User: A lone histidine sits among the tyrosines of a site on this bacterial SH3 domain-containing protein. How does a 65-residue minibinder engage that site?

Target: MIFAVSLFAFGGSASAATFTPKAEPDVSILASGGTVGIYGANMRSCSKVSCSTITTFSSGKTITGTWVTGEYVQGHYTNSDKWLKVTYAGATGFVSVTTLSYYYGL

Starting binder: QSDRPIVEIDGQIVYRRKDLDGKRLLYFFKRRTGNGWELRALDDRREAERVAREVRRQARARAAA

The predicted pose of the binder on its target:
């Protein structure tokens, strides 16, 4: 039983955290991400190409996360210093934007 | 030069880049889609020129409408 802000009494639906999360139609879920291009992508332990590879993603895989600035990479599609910080299978890693055939939120 | 796009109109870009080993040219189409970008590798210069002509044709059609 959660309250509305207009009802601060704890008798109704007034969870003060009655922010029902105002997730606009999934905007916060899909704020940043992309799709792995035809060359595949390494998920690396840090945002440098010298960092070890935690796992690899095949072409067409969709991934989401937050953008960070890291090492500048000269890739096939483009050159960039932007990396997607991704949590996948319980691990956190980094995917260079230069491996993506689609990206958004950057 | 080789770093100029072949065409860039209305968020649609056809461009070329040297392969990572510098031996061949690679061709790409990049298109703005909402708050993001879609990038597609093109087979060769012939396809890149065809796509560039289509981008230009669509732009002319919009200007004429």
């Amino acid at each position: 039983m959660i309250f509305a802000v207009s009802l601060f009494a704890f008798g109704g639906s007034a969870s003060a955290a009655t922010f029902t999360p105002k997730a606009e139609p999934d905007v916060s879920i899909l704020a940043s991400g992309g799709t792995v291009g035809i060359y595949g992508a390494n998920m690396r332990s840090c945002s440098k190409v010298s960092c070890s590879t935690i796992t690899t993603f095949s072409s067409g895989k969709t991934i989401t996360g937050t953008w960070v600035t890291g090492e500048y990479v000269q890739g096939h599609y483009t050159n960039s210093d932007k990396w997607l910080k991704v949590t996948y299978a319980g691990a956190t890693g980094f995917v260079s934007v230069t491996t993506l055939s689609y990206y958004y939120g950057l | 030069q080789s770093d100029r796009p072949i065409v860039e109109i209305d968020g649609q870009i056809v461009y070329r880049r040297k392969d990572l080993d510098g031996k061949r040219l690679l061709y790409f189409f990049k298109r703005r889609t909402g708050n993001g970008w879609e990038l597609r590798a093109l087979d060769d210069r012939r396809e890149a020129e065809r796509v560039a002509r289509e981008v230009r044709r669509q732009a002319r059609a919009r200007a004429a409408a």

Model: Every structure and outcome here is computed, not measured. At the target's histidine loop, binder Arg17 hydrogen-bonds to Asn79 and the backbone of Gly75 and His76, and lies against Tyr77 and Thr78. Binder Tyr15, Leu20 and Phe28 meet the same loop. In the binder's fourth strand, Trp37 and Leu39 pair backbone to backbone with target Tyr103 and Ser101. The best design so far serves as the parent sequence for each variant.

User: True or false: changing leucine 26 to isoleucine, glycine 36 to aspartate and tryptophan 37 to lysine hardly alters binding.

Model: False; predicted binding deteriorates sharply, so the parent sequence stays. Trp37 rests on target Tyr103, whereas Leu26 only grazes target His76, and Gly36 target Tyr103 and Tyr104. The variant cannot be placed reliably. Losing the large aromatic ring is a plausible cause, though the substitutions are not separated.

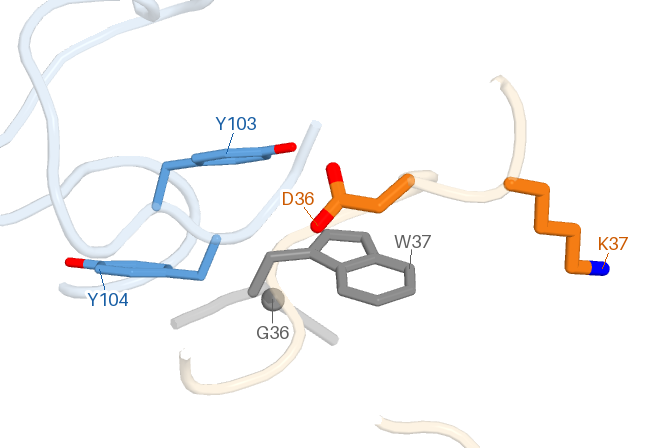
Tryptophan 37 to lysine and glycine 36 to aspartate on the parent's pose near target Tyr103 and Tyr104, with old side chains gray, new ones orange and target residues blue. Here and below, any dashes link polar atoms that lie close in one sampled model; the text counts only contacts that most of the models share.

User: Should tyrosine 15 to phenylalanine, arginine 17 to asparagine and alanine 41 to glutamate go into affinity maturation?

Model: No; together they are predicted to undermine binding badly, and the pose becomes uncertain. Phenylalanine lacks the hydroxyl that Tyr15 offers the target's Tyr77 backbone, and asparagine is probably too short for Arg17's hydrogen bonds. Glutamate adds charge where Ala41 brushes target Tyr39. Any of these could contribute.

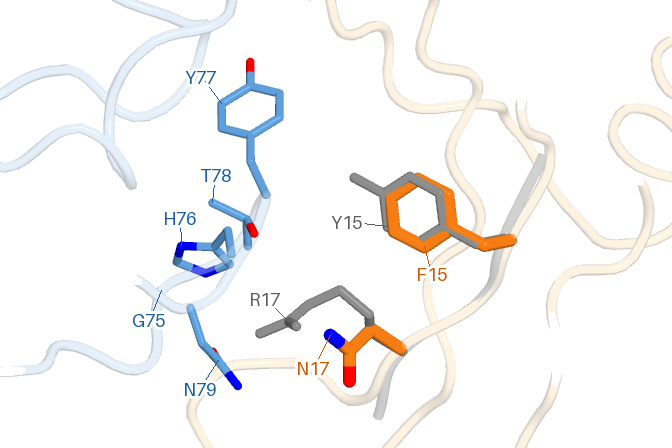
Arginine 17 to asparagine and tyrosine 15 to phenylalanine on the parent's pose, beside target Gly75 through Asn79.

User: How would you describe the impact of glycine 11 to aspartate with arginine 62 to lysine?

Model: Strongly positive, by prediction, and both enter the parent sequence. Neither loop position 11 nor helix position 62 holds a steady target contact, before or after. The binder shifts, and its Asn35 loses a backbone hydrogen bond with target Gly105. The contacts do not explain the gain.

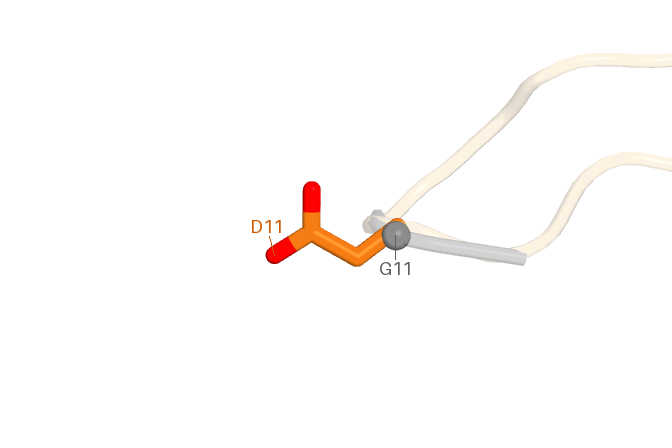
Glycine 11 to aspartate, with the old binder laid onto the new pose and no target residue near enough to draw.

User: Say whether glutamine 58 to arginine raises binding.

Model: It doesn't; predicted binding is flat, and the parent sequence keeps glutamine. Neither side chain engages the target consistently from this helix position, which may be why the added charge matters little.

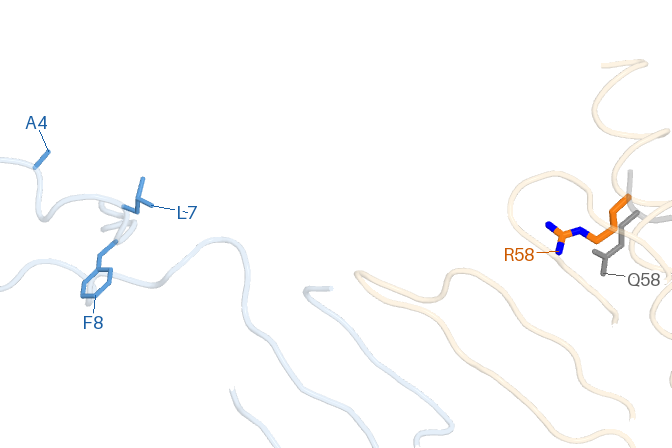
Glutamine 58 to arginine, with target Ala4, Leu7 and Phe8.

User: Pick the word for binding after tyrosine 15 to glutamate and alanine 41 to serine: stronger or weaker?

Model: Weaker, and by a wide predicted margin, so neither is kept. In the parent, Tyr15 hydrogen-bonds to the target's Tyr77 backbone and Ala41 skims target Ile38 and Tyr39. The variant has no dependable pose. Glutamate may fail to replace a long hydrogen-bond donor, or serine may suit its greasy neighbours poorly.

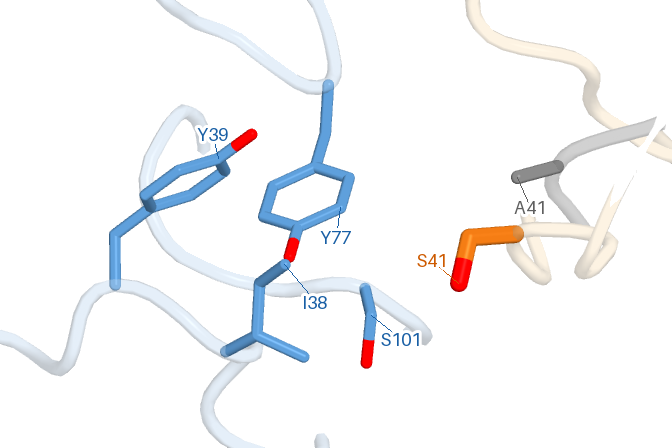
Alanine 41 to serine, with target Ile38, Tyr39, Tyr77 and Ser101.

User: Imagine the parent sequence with aspartate 3 to glutamate, leucine 26 to proline and glutamine 58 to lysine. How does its affinity compare?

Model: Much lower, as modelled, and the variant is dropped. Glu3 hydrogen-bonds to target Thr78, which Asp3 only brushes, but the pose moves and binder Gln1 loses its backbone bond to target Asn79. Pro26 gives up leucine's faint contact with target Tyr39, while position 58 stays unengaged. Proline lacks a backbone amide hydrogen and may disrupt the third strand, though its effect is not isolated.

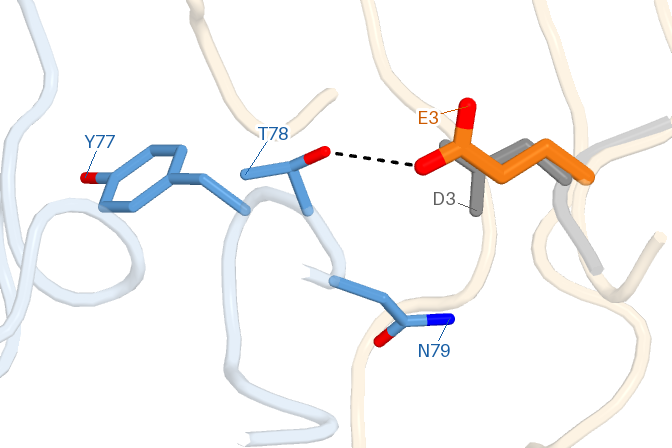
Aspartate 3 to glutamate, with target Tyr77, Thr78 and Asn79.

User: True or false: valine 55 to leucine changes binding very little.

Model: False; predicted binding deteriorates, so valine stays. Neither residue has a lasting target contact, yet the pose shifts. The larger side chain might alter how the binder's helix sits on its sheet, but the interface offers no direct explanation.

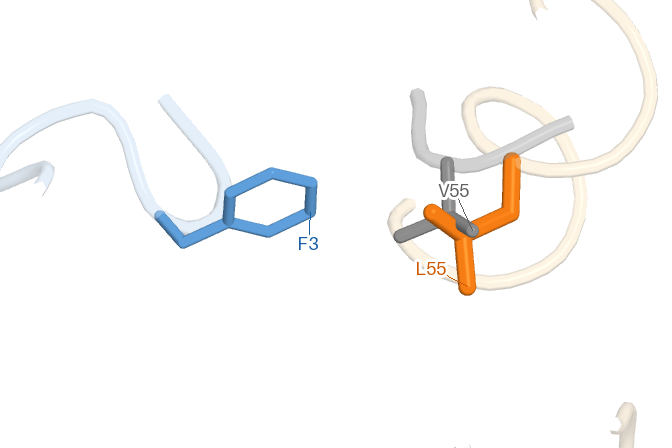
Valine 55 to leucine, with target Phe3.

User: Should leucine 39 to phenylalanine and glutamine 58 to alanine go into affinity maturation?

Model: Optional; predicted binding seems unaffected, and the parent sequence is unchanged. Like leucine, Phe39 nestles against target Tyr77, Ser101 and Tyr103 and pairs with the Ser101 backbone, suggesting room for another hydrophobic shape. Position 58 remains unengaged. Binder Thr33 gains contact with target Tyr102, without evident net benefit.

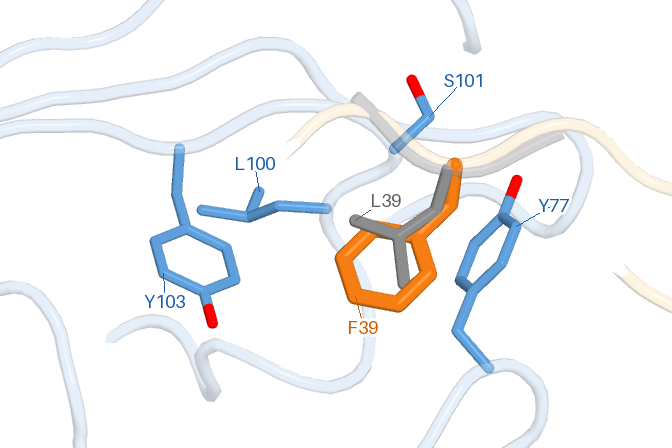
Leucine 39 to phenylalanine, with target Tyr77, Leu100, Ser101 and Tyr103.

User: How would you describe the impact of isoleucine 9 to leucine, alanine 41 to leucine and glutamine 58 to arginine?

Model: Positive, the predictions indicate, and all three join the parent sequence. Where Ala41 scarcely reaches target Ile38 and Tyr39, Leu41 settles against Ile38, although binder Phe28 loses contact with target His76. Positions 9 and 58 have no steady target partner either way. Extra hydrophobic burial at 41 is a reasonable guess, but no variant tests it alone.

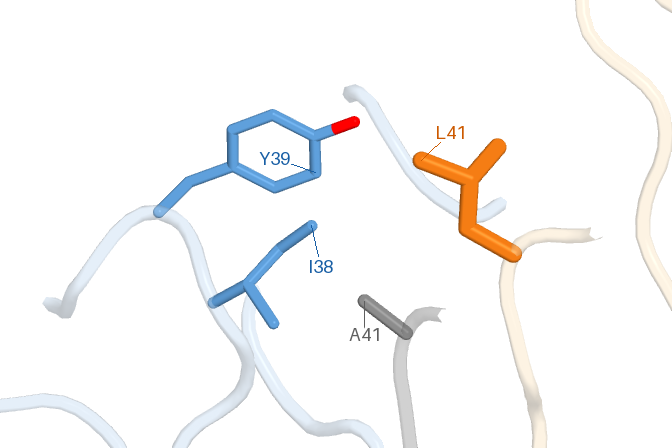
Alanine 41 to leucine, with target Ile38 and Tyr39.

User: Say whether tryptophan 37 to tyrosine raises binding.

Model: It doesn't; it greatly lowers predicted binding, and tryptophan stays. Trp37 both pairs with and leans on target Tyr103, whereas the variant finds no convincing placement. Tyrosine has the same backbone groups, so the broad indole ring probably matters. That also fits the loss in the variant carrying lysine here.

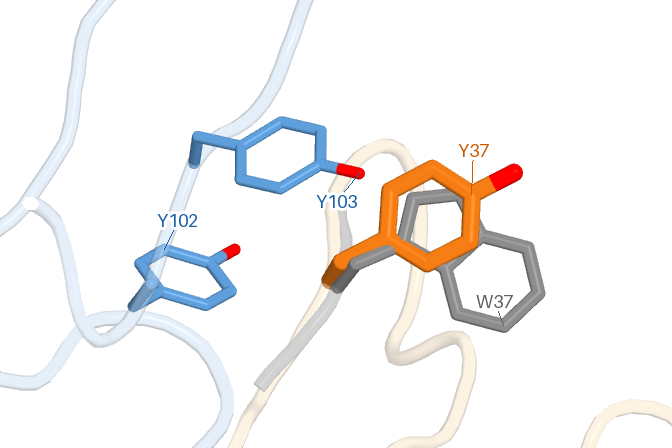
Tryptophan 37 to tyrosine on the parent's pose, with target Tyr102 and Tyr103.

User: Stronger or weaker: which describes binding with leucine 20 to lysine?

Model: Far weaker in the prediction, so leucine is retained. From its binder loop, Leu20 covers target Gly75 and His76, while Lys20 keeps only His76. A branched, nonpolar side chain probably fits against the glycine's exposed backbone better than a flexible, charged one.

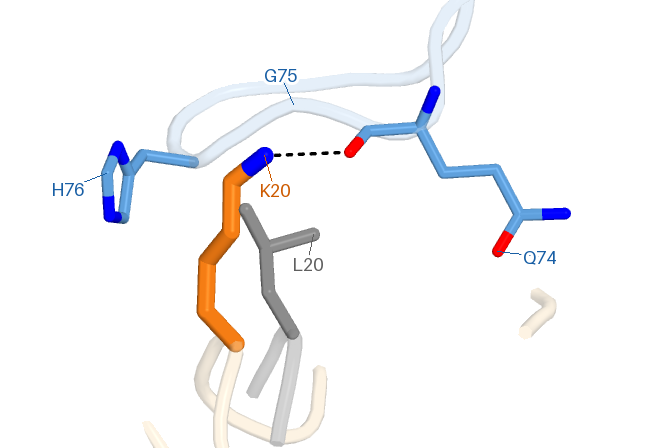
Leucine 20 to lysine, with target Gln74, Gly75 and His76.

User: Imagine a variant differing only by arginine 17 to threonine, leucine 20 to tryptophan and leucine 39 to isoleucine. How does its affinity compare?

Model: Its expected affinity is much lower, and it is set aside. No trustworthy pose emerges. In the parent, Arg17 and Leu20 hold the target's histidine loop and Leu39 meets target Tyr77, Ser101 and Tyr103, so both parts of the interface change at once. Threonine's short reach, tryptophan's bulk or isoleucine's branching could each be responsible.

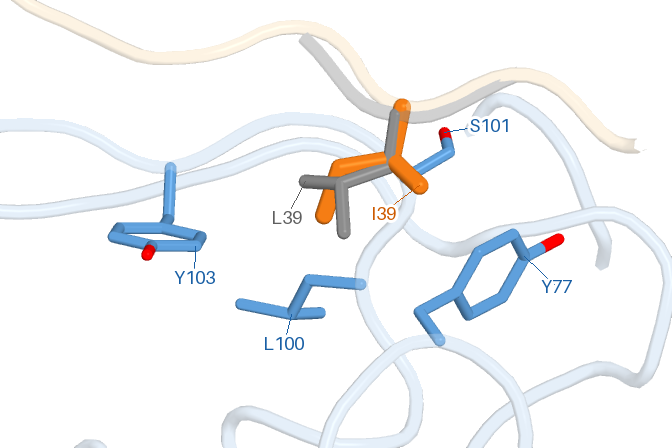
Leucine 39 to isoleucine, with target Tyr77, Leu100, Ser101 and Tyr103.

User: True or false: lysine 30 to leucine makes little difference to binding.

Model: False; modelled binding deteriorates severely, and lysine remains. In the parent, Lys30 reaches from the third strand to hydrogen-bond with target Tyr103. Leucine's side chain cannot do that, and the variant's placement is unresolved. The polar contact may help anchor this pose.

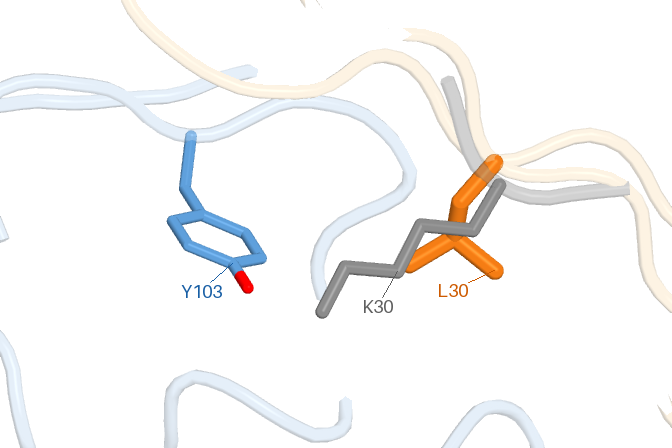
Lysine 30 to leucine on the parent's pose, with target Tyr103.

User: Should leucine 20 to tryptophan, phenylalanine 28 to arginine and glutamate 38 to asparagine go forward?

Model: No; they are predicted to weaken binding greatly. Trp20 touches target His76 but loses Gly75, as lysine does there. Arg28 trades phenylalanine's contact with target Tyr77 for a hydrogen bond to the His76 backbone. Asn38 lies against target Tyr102, which Glu38 only grazes. Binder Leu41 gains target Tyr39 and Tyr77, but binder Arg17 comes away from Tyr77 and Thr78, and binder Gln1 loses its bond to target Asn79. The new contacts apparently cannot offset a poorer fit around the loop.

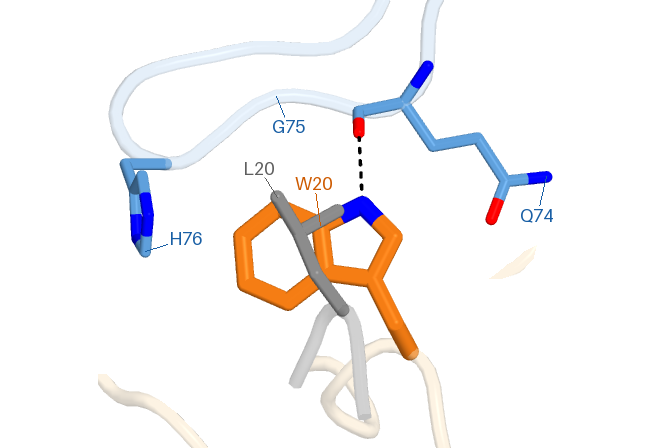
Leucine 20 to tryptophan, with target Gln74, Gly75 and His76.

User: How would you describe the impact of arginine 17 to tyrosine?

Model: Strongly negative, as computed, so arginine stays. The variant lacks a credible pose. Arginine's guanidinium group can donate hydrogen bonds to target Gly75, His76 and Asn79 together, which a tyrosine hydroxyl is unlikely to match. The variants carrying asparagine or threonine here agree, and this one isolates the position.

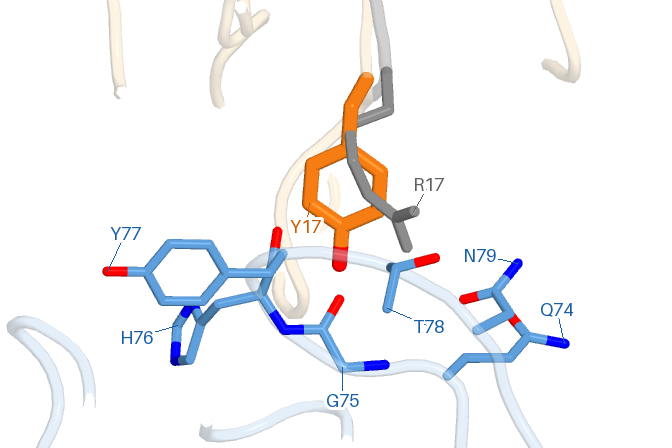
Arginine 17 to tyrosine on the parent's pose, with target Gln74 through Asn79.

User: Say whether leucine 39 to methionine raises binding.

Model: It does, according to the prediction, and methionine is carried forward. Leu39 pairs with the target's Ser101 backbone and touches Tyr77, Ser101 and Tyr103. Met39 instead pairs with and rests against Tyr103 as the binder shifts. Binder Arg17 adds a hydrogen bond to the target's Tyr77 backbone, and binder Asp19 bonds to target Tyr39 and touches His76. Binder Gln1, Tyr15 and Lys30 lose their hydrogen bonds to the target. Flexible, unbranched methionine may favor a strand alignment that leucine and phenylalanine do not.

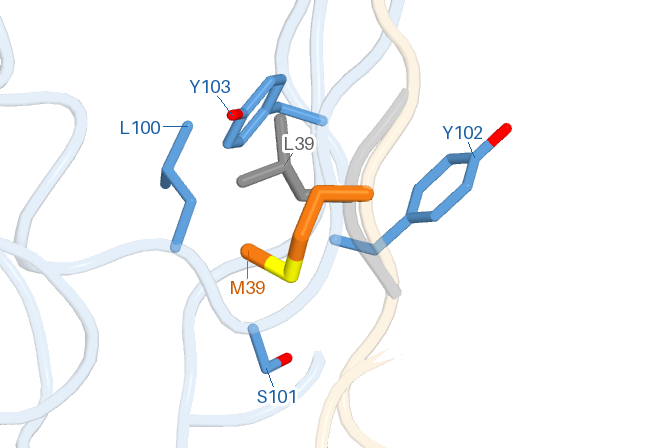
Leucine 39 to methionine, with the old binder laid onto the new pose beside target Leu100 through Tyr103.

User: Which design comes out best overall?

Model: The one combining glycine 11 to aspartate, arginine 62 to lysine, isoleucine 9 to leucine, alanine 41 to leucine, glutamine 58 to arginine and leucine 39 to methionine. Its predicted binding is far better than the starting binder's, and its interface is modelled with confidence.

Final binder: QSDRPIVELDDQIVYRRKDLDGKRLLYFFKRRTGNGWEMRLLDDRREAERVAREVRRRARAKAAA

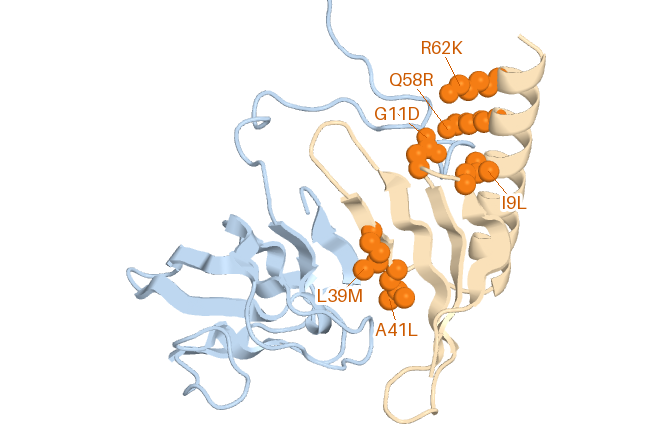
The whole final complex, with the target pale blue, the binder pale orange and side chains that differ from the start as orange spheres.

User: What does this target want from a binder?

Model: The predictions favor a grip on the histidine loop together with a paired strand. At the loop, they favor arginine at binder position 17, bonding to the target's backbone from Gly75 to Tyr77 and to Asn79. They also favor leucine at 20, against target Gln74, Gly75 and His76. Hydrophobic binder Leu26 and Phe28 meet target Tyr77, and binder Asp19 gives target Tyr39 a polar partner.

Along the strand, they favor tryptophan at 37, flexible methionine at 39 and, less certainly, leucine at 41. In the final pose, Trp37 pairs with target Gly105 and Leu106, Met39 with target Tyr103, and Leu41 with target Ser101, while binder Glu38 and Arg40 lie against target Tyr102.

They disfavor replacing binder Arg17 or Trp37, even with tyrosine, as well as lysine at 20 and leucine at 55. Proline in the third strand is suspect. So is removing the polar groups of Tyr15 or Lys30, although their hydrogen bonds belong to the earlier pose. Positions without steady target contacts can move predicted binding either way, so they should not be assumed neutral.